Researcher: Which surface of the target does the binder cover? The target is an antibiotic biosynthesis monooxygenase from Bacteria, and the binder is a nanobody. Both are numbered sequentially along the chains shown.

Target sequence: MIARTWNGRVPAHHADGFERHLLATGVAEAARLAGYAGAQILRDEANGHVEFRLITYWDDWAAIRRFAGEELTAAVLYPGDEAYELIPGTTVRHHLVSFGHPLTERPDAA
Starting nanobody: QVQLQESGGGLVQAGGSLRLSCAASGSISSTDAMGWYRQAPGKQREFVAISFLEYIILAGSVKGRFTISRDNAKNTVYLQMNSLEPEDTAVYYCNVFLRRKFYWGQGTQVTVSA

Structure prediction before any mutation:
Amino acid sequence: MIARTWNGRVPAHHADGFERHLLATGVAEAARLAGYAGAQILRDEANGHVEFRLITYWDDWAAIRRFAGEELTAAVLYPGDEAYELIPGTTVRHHLVSFGHPLTERPDAA
Amino acid sequence: QVQLQESGGGLVQAGGSLRLSCAASGSISSTDAMGWYRQAPGKQREFVAISFLEYIILAGSVKGRFTISRDNAKNTVYLQMNSLEPEDTAVYYCNVFLRRKFYWGQGTQVTVSA
């Protein structure tokens, strides 16, 4: 299993809208592909901005290539990103997942 | 190419209910994000609801009053709107993100009278 990590930041007032956009574009597109194994969105707020980290998980490199194409370290960016004043990471990092423990599921709608 | 057709809009009194439908022409997977946005006159379009995978996200202003659901066999997303208020008056648009492009419906007018 391989983790693919992207980073970008938006002004804090765009953060909730951008997260919904990221779910609808990057996460939804990844999730339809064979070999997709999950995703996490992480946030960190600093200096009037929210820094997002999107981690997608994949079975193998062939799955990542179906998503990202030939330029594996290039970020996949989406139409409409500019509406949120996104400052995107243009490259991504990949790591082999050497150990994982499933996250505890939380009843968010409770 | 995907075409989206909204229906179910109309005039309703405050406190009333409406159910909007959006039928998609073409192949839509349960993983494709389908959603609802609305635009009141002179205002920017705002998020209402999105459904993707097993997840549902609602705007804070409609949580507890609106519900989104899907019938993937019919390529249709629904917006159930209860306890409508005059501030819910807007054109409601359905969308889907597919093959790196946003597709939008033509919109359906919802008017809530006091």
């Amino acid at each position: 299993m391989i983790a693919r990590t992207w980073n970008g930041r938006v002004p804090a007032h765009h953060a909730d809208g951008f997260e919904r956009h990221l779910l609808a574009t990057g996460v939804a597109e990844a999730a339809r592909l064979a070999g997709y194994a999950g995703a996490q969105i992480l946030r960190d707020e600093a200096n009037g901005h929210v820094e997002f980290r999107l981690i997608t998980y994949w079975d193998d490199w062939a799955a990542i290539r179906r998503f990202a194409g030939e330029e594996l370290t290039a970020a996949v960016l989406y139409p409409g990103d500019e509406a949120y004043e996104l400052i995107p990471g243009t490259t991504v990092r990949h790591h082999l997942v050497s150990f994982g423990h499933p996250l505890t599921e939380r009843p968010d709608a409770a | 190419q995907v075409q989206l057709q909204e229906s179910g809009g109309g005039l309703v009194q405050a406190g009333g209910s409406l159910r909007l439908s959006c039928a998609a022409s073409g192949s839509i997977s349960s993983t494709d994000a389908m959603g609802w946005y609305r635009q009141a006159p002179g205002k920017q379009r705002e998020f209402v609801a999105i459904s993707f995978l097993e997840y549902i996200i609602l705007a804070g202003s409609v949580k507890g009053r609106f519900t989104i659901s899907r019938d993937n066999a019919k390529n249709t997303v629904y917006l159930q709107m209860n306890s409508l208020e005059p501030e819910d008056t807007a054109v409601y648009y359905c969308n889907v993100f597919l093959r790196r492009k946003f597709y939008w419906g033509q919109g359906t007018q919802v008017t809530v009278s006091a």

Modeller: It covers a mostly helical surface running from E19 to R32 of the target, plus a loop from V76 to P79. Greasy residues such as L23, A24, V27 and A28 lie among charged ones: E19, R20, E29 and R32. In the starting design, the binder's F52 (CDR2) covers L23, V27 and A28, while its F97 (CDR3) reaches A24, T25, Y78 and P79. The binder's D32 and R100 form salt bridges with the target's R32 and E29. Every structure here is a model, and designs are judged by computed interface scores, not by measured affinity.

Researcher: The first variant carries I50F in CDR2 and F102Y in CDR3. What happens?

Modeller: Predicted binding is improved, so both swaps are carried forward. I50 touched the target's A24; F50 instead reaches R20 and L23. F102 rested on H21 and T25, whereas Y102 keeps H21 and adds a hydrogen bond to it. The tyrosine's hydroxyl probably helps by giving polar H21 a partner, but the two swaps can't be scored apart.

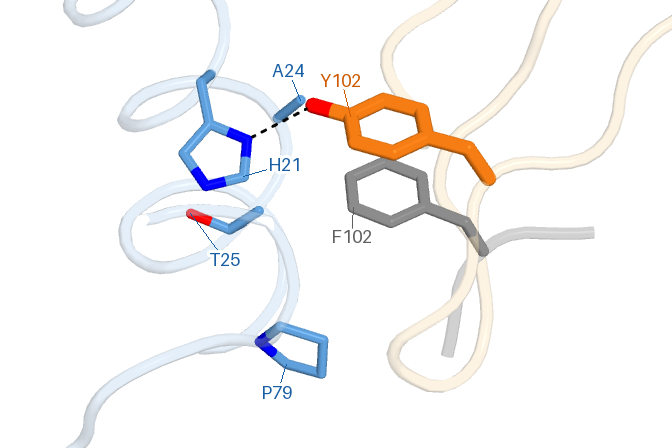
F102Y beside target residues H21, A24, T25 and P79, with the old side chain in gray, the new one in orange and the target in blue. These views use one predicted model apiece and draw its polar contacts as dashes; a bond that most other predictions lack is treated as absent in the text.

Researcher: Next, F52L in CDR2 together with Y102F in CDR3?

Modeller: Predicted binding is reduced, and the best design so far stands. L52 still covers the same three target residues as F52: L23, V27 and A28. F102 regains T25 but gives up the hydrogen bond to H21. That lost polar contact may explain the drop, though leucine's smaller surface could contribute too.

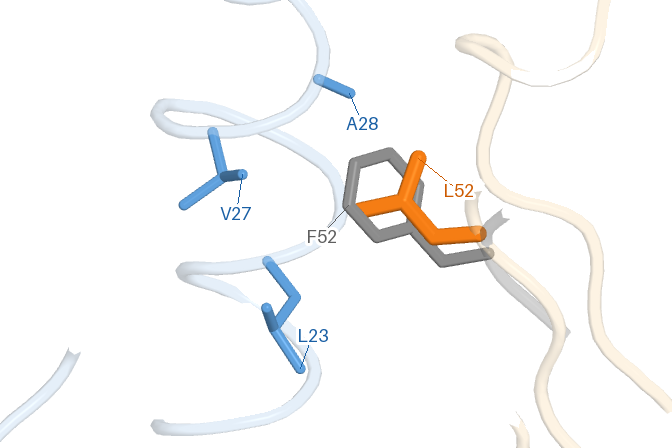
F52L beside target residues L23, V27 and A28.

Researcher: What about R100K alone, in CDR3? It keeps the positive charge.

Modeller: Predicted binding is reduced, so R100 stays. Both side chains form a salt bridge with the target's E29 and touch Y78. Arginine also makes a hydrogen bond to the backbone of L77 and touches P79, and lysine does neither. Charge alone seems not to replace those extra contacts.

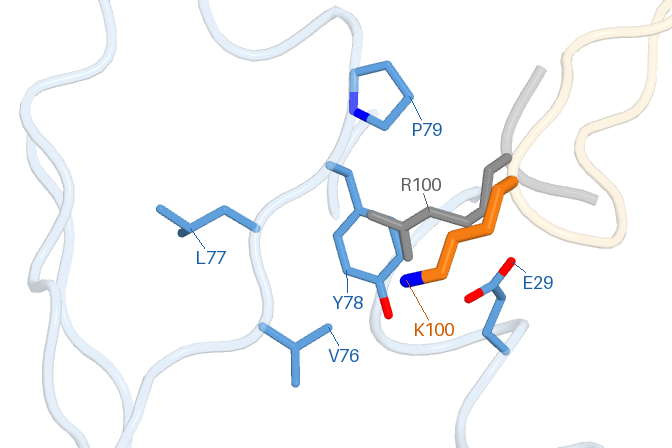
R100K beside target residues E29, V76, L77, Y78 and P79.

Researcher: Then F52W in CDR2 with F97S in CDR3?

Modeller: Predicted binding is greatly reduced, and neither swap is kept. F52 covers L23, V27 and A28, and F97 covers A24, T25 and Y78. The model finds no placement of the variant it can trust, so there are no new contacts to read. Serine is small and polar where an aromatic ring met a largely greasy patch, a plausible cause, but the bulkier tryptophan can't be cleared.

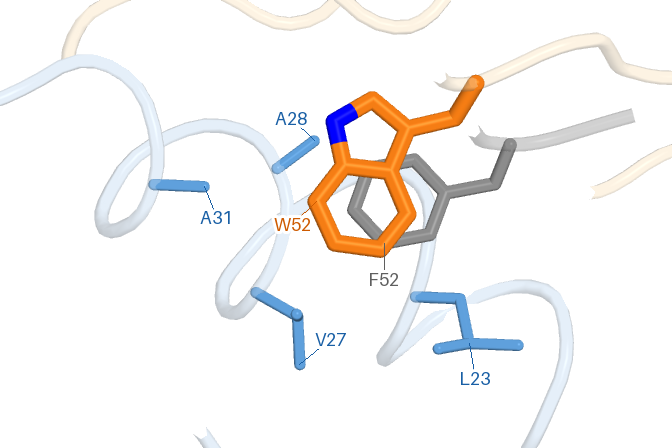
F52W beside target residues L23, V27, A28 and A31.

Researcher: And F50L in CDR2 with R100N in CDR3?

Modeller: A large reduction in predicted binding; the best design so far is unchanged. F50 touches R20 and L23, and R100 holds E29, the L77 backbone, Y78 and P79. With both replaced, no reliable pose emerges. Asparagine has no charge to pair with E29, which may matter, but the leucine changed at the same time.

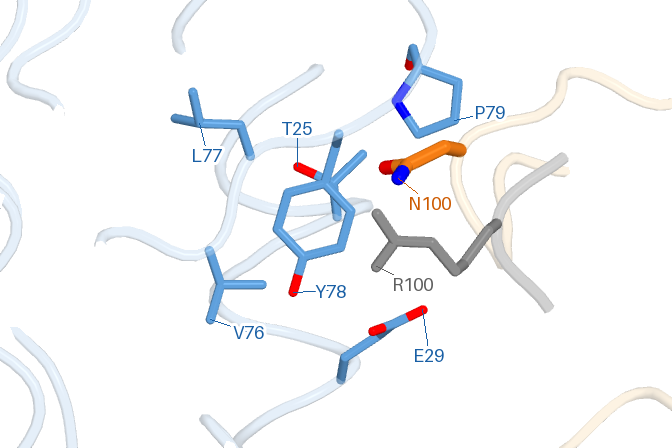
R100N, laid onto the earlier design's pose, beside target residues T25, E29, V76, L77, Y78 and P79.

Researcher: D32V in CDR1 and R100H in CDR3 come together next. How do they fare?

Modeller: Predicted binding is improved, and both are carried forward. On paper this looks costly: D32 loses its salt bridge with the target's R32, leaving V32 hardly in contact, and H100 keeps only a hydrogen bond to E29 and its contact with Y78. In return, the binder's T31 now touches R32 and hydrogen-bonds to it through its own backbone. Whether that gain outweighs the losses is unclear, so the contacts don't fully explain the result.

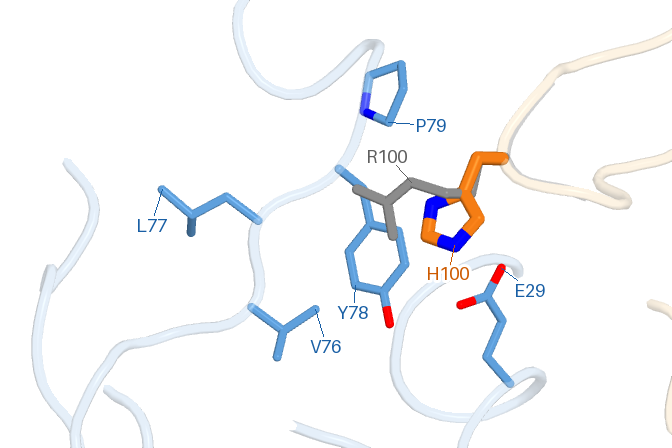
R100H beside target residues E29, V76, L77, Y78 and P79.

Researcher: Now T31G in CDR1 plus F52Y in CDR2?

Modeller: Predicted binding is greatly reduced, and the variant is dropped. T31 contacts R32, and F52 covers L23, V27 and A28; the variant has no dependable pose to compare. Tyrosine would bring a polar hydroxyl to a greasy patch, a possible cause, but glycine also strips T31 of its side chain.

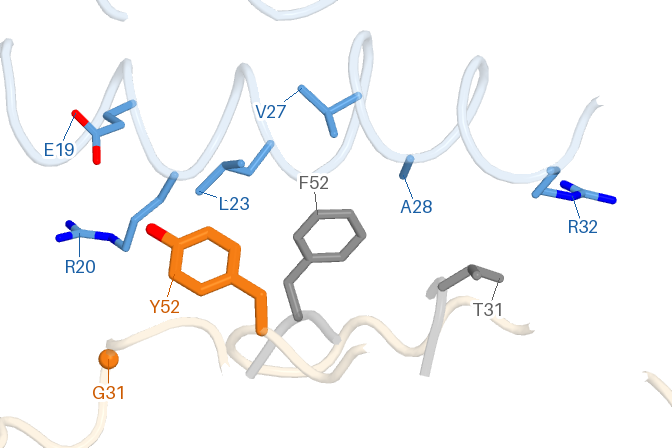
F52Y and T31G beside target residues E19, R20, L23, V27, A28 and R32.

Researcher: F50Y with I57V, both in CDR2?

Modeller: Much reduced predicted binding, so F50 and I57 remain. Here the binder shifts to a different pose. F50 had touched R20 and L23, but Y50 meets P79; I57 had touched R20, but V57 meets Y84. The original arrangement seems to tolerate this pair poorly, and the contacts don't say which swap is responsible.

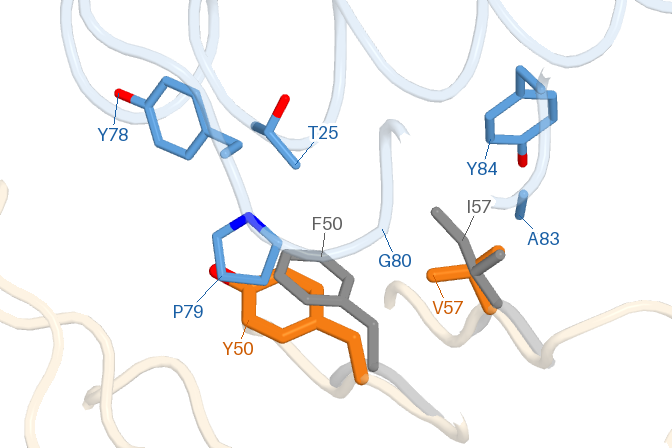
F50Y and I57V, with the old binder laid onto the new pose, beside target residues T25, Y78, P79, G80, A83 and Y84.

Researcher: What do F50Q and F52K do, again both in CDR2?

Modeller: They greatly reduce predicted binding, and the best design so far stands. The two phenylalanines cover L23, V27 and A28 and touch R20. The variant gives no pose worth interpreting. Replacing two aromatic rings with polar side chains, one of them charged, likely removes greasy contact this patch needs.

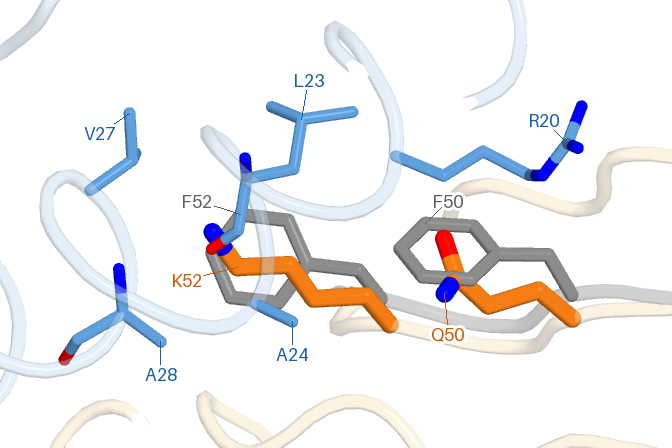
F52K and F50Q, laid onto the earlier design's pose, beside target residues R20, L23, A24, V27 and A28.

Researcher: I57D is a single swap in CDR2. Its effect?

Modeller: Predicted binding is improved, and D57 is carried forward. I57 only rested against the target's R20; D57 forms a salt bridge with it. A negative charge facing a positive one is the likely reason, and no other swap clouds the reading.

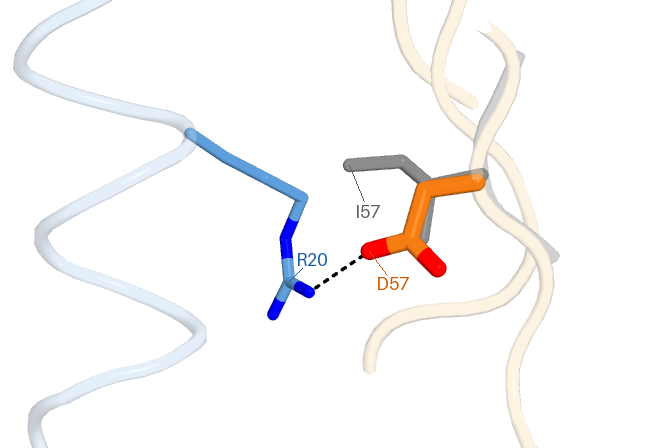
I57D beside target residue R20.

Researcher: T31R in CDR1 with L98F in CDR3?

Modeller: Predicted binding is essentially unchanged, so the pair isn't adopted. R31 keeps T31's backbone hydrogen bond to R32 and its contact with A31, and adds a hydrogen bond to the A31 backbone. F98 touches R32, which L98 scarcely met. Meanwhile the binder's H100 loses P79. Gains and losses may roughly cancel.

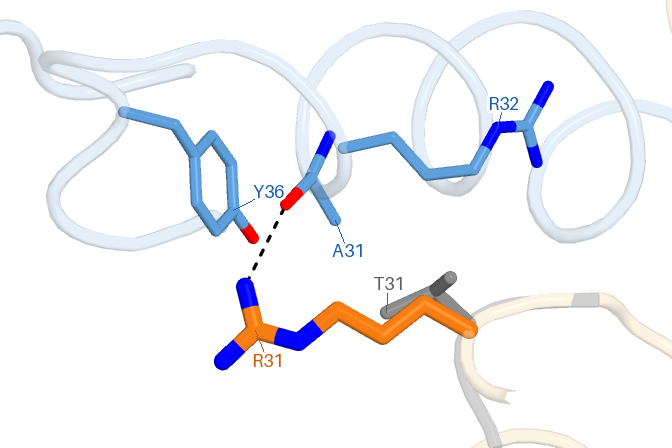
T31R beside target residues A31, R32 and Y36.

Researcher: Y102H, on its own in CDR3?

Modeller: Predicted binding drops sharply, and Y102 stays. Y102 touches and hydrogen-bonds to the target's H21; H102 holds no lasting contact with the target. Histidine is polar and aromatic too, but its smaller side chain apparently can't stand in for tyrosine here.

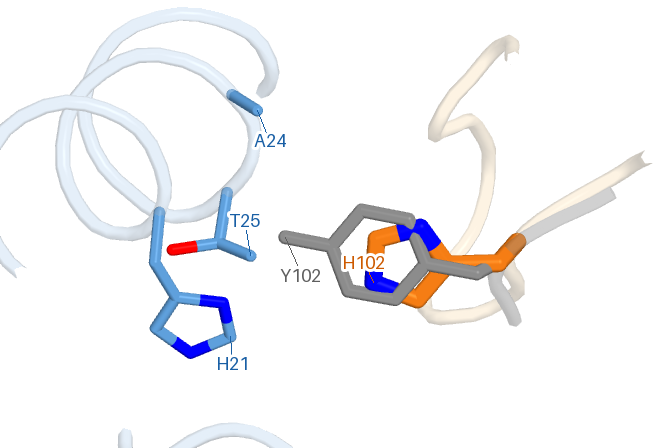
Y102H beside target residues H21, A24 and T25.

Researcher: A33D in CDR1 alongside F50L in CDR2?

Modeller: Again a large reduction in predicted binding, with nothing carried forward. A33 sits against the target's A24, and F50 against R20 and L23. No believable pose comes back. A charged aspartate suits greasy A24 poorly, which may be the cause, though F50L could share it.

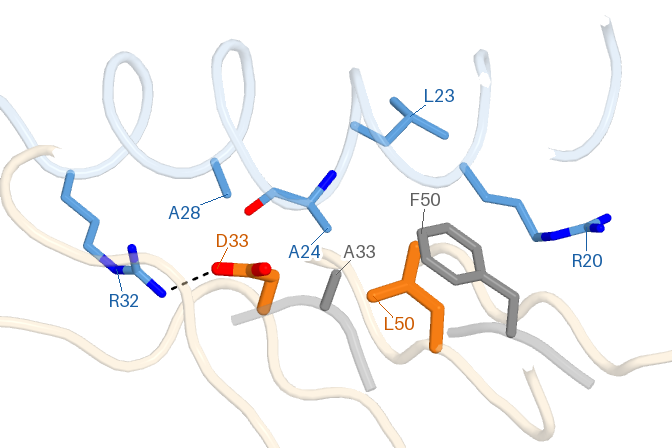
A33D and F50L beside target residues R20, L23, A24, A28 and R32.

Researcher: And A33V alone?

Modeller: Predicted binding is greatly reduced, so A33 remains. V33 still touches A24, yet elsewhere the binder's Y55 loses L23 and D57 loses its salt bridge with R20. Valine is bulkier than alanine, and the extra size probably disturbs its neighbors.

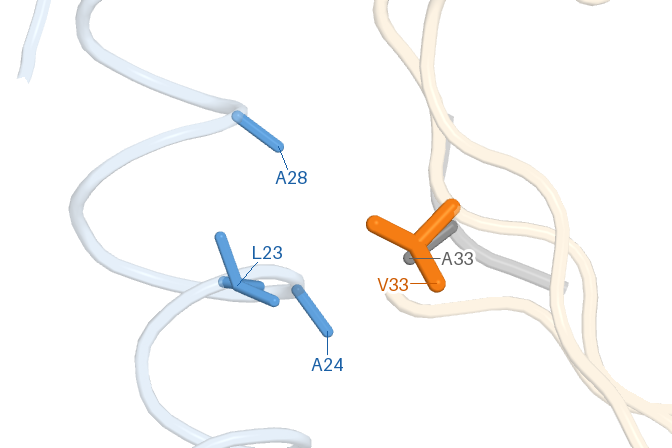
A33V beside target residues L23, A24 and A28.

Researcher: Y55R in CDR2 comes with H100R in CDR3. Result?

Modeller: Predicted binding is improved, and both swaps are carried forward. Y55 touched L23; R55 keeps that contact and adds a salt bridge with the target's E19. H100 touched Y78 and P79; R100 keeps P79 and hydrogen-bonds to the L77 backbone. The new pairing of opposite charges likely helps, but the share owed to each swap is unknown.

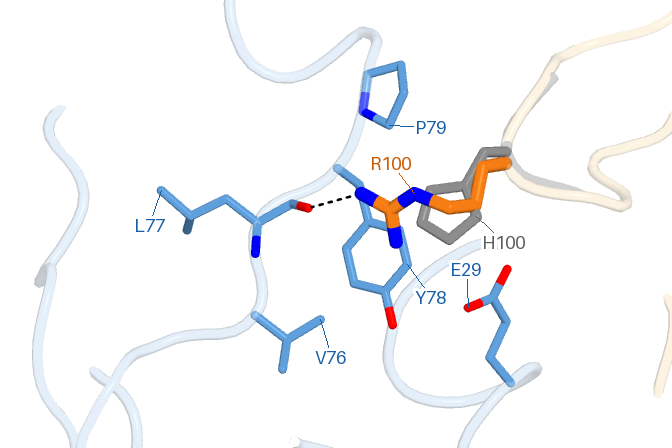
H100R beside target residues E29, V76, L77, Y78 and P79.

Researcher: V32K in CDR1 with Y102K in CDR3?

Modeller: Predicted binding is greatly reduced, and the best design so far keeps V32 and Y102. K32 lies against the target's R32, two positive charges together, and T31 loses its contacts with R32. K102 loses hold of H21, and F97 leaves Y78. R100 does gain a salt bridge with E29, but that evidently isn't enough. Like charges and the loss of tyrosine both fit the drop.

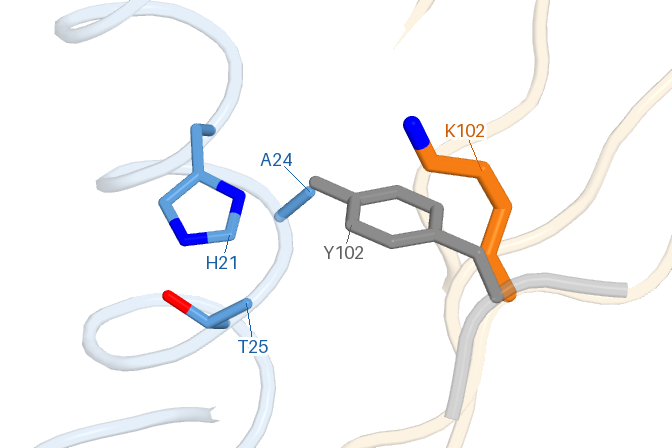
Y102K beside target residues H21, A24 and T25.

Researcher: Which design ends up best, and how does it compare with the start?

Modeller: The variant that added R55 and R100. Its predicted binding is greatly improved over the start, with a confident modelled interface. It differs by F50, V32, R55, D57 and Y102; position 100 is arginine again.

Best design overall: QVQLQESGGGLVQAGGSLRLSCAASGSISSTVAMGWYRQAPGKQREFVAFSFLERIDLAGSVKGRFTISRDNAKNTVYLQMNSLEPEDTAVYYCNVFLRRKYYWGQGTQVTVSA

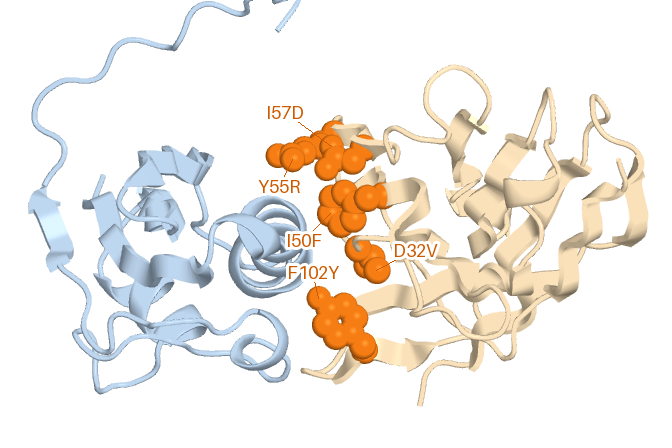
The whole complex, with the target in pale blue, the binder in pale orange and the side chains that differ from the start as orange spheres.

Researcher: So what does this target want from a binder?

Modeller: The predictions favor an aromatic, greasy center. Phenylalanine at 52 covers L23, V27 and A28, and no replacement tried there did better, though each came with another swap. Phenylalanine at 50 looks similar: leucine, tyrosine and glutamine all appeared in much weaker variants, never alone. F97 is worth keeping, on thinner evidence.

Around that center, the predictions favor matched charges: D57 facing R20, the clearest case, and probably R55 facing E19. Avoid a positive charge at 32, near the target's R32, although that warning rests on a paired swap. Position 102 wants tyrosine for H21; histidine alone fails badly, and phenylalanine and lysine fare poorly in pairs. Position 33 wants something as small as alanine, since even valine costs a lot.

Position 100 is less settled. Arginine beats lysine in a direct comparison, yet histidine appeared in an improved pair. At 31, threonine serves well, and arginine, tried with L98F, brings no gain. All of this is what the models expect; whether any of these designs really binds is unknown.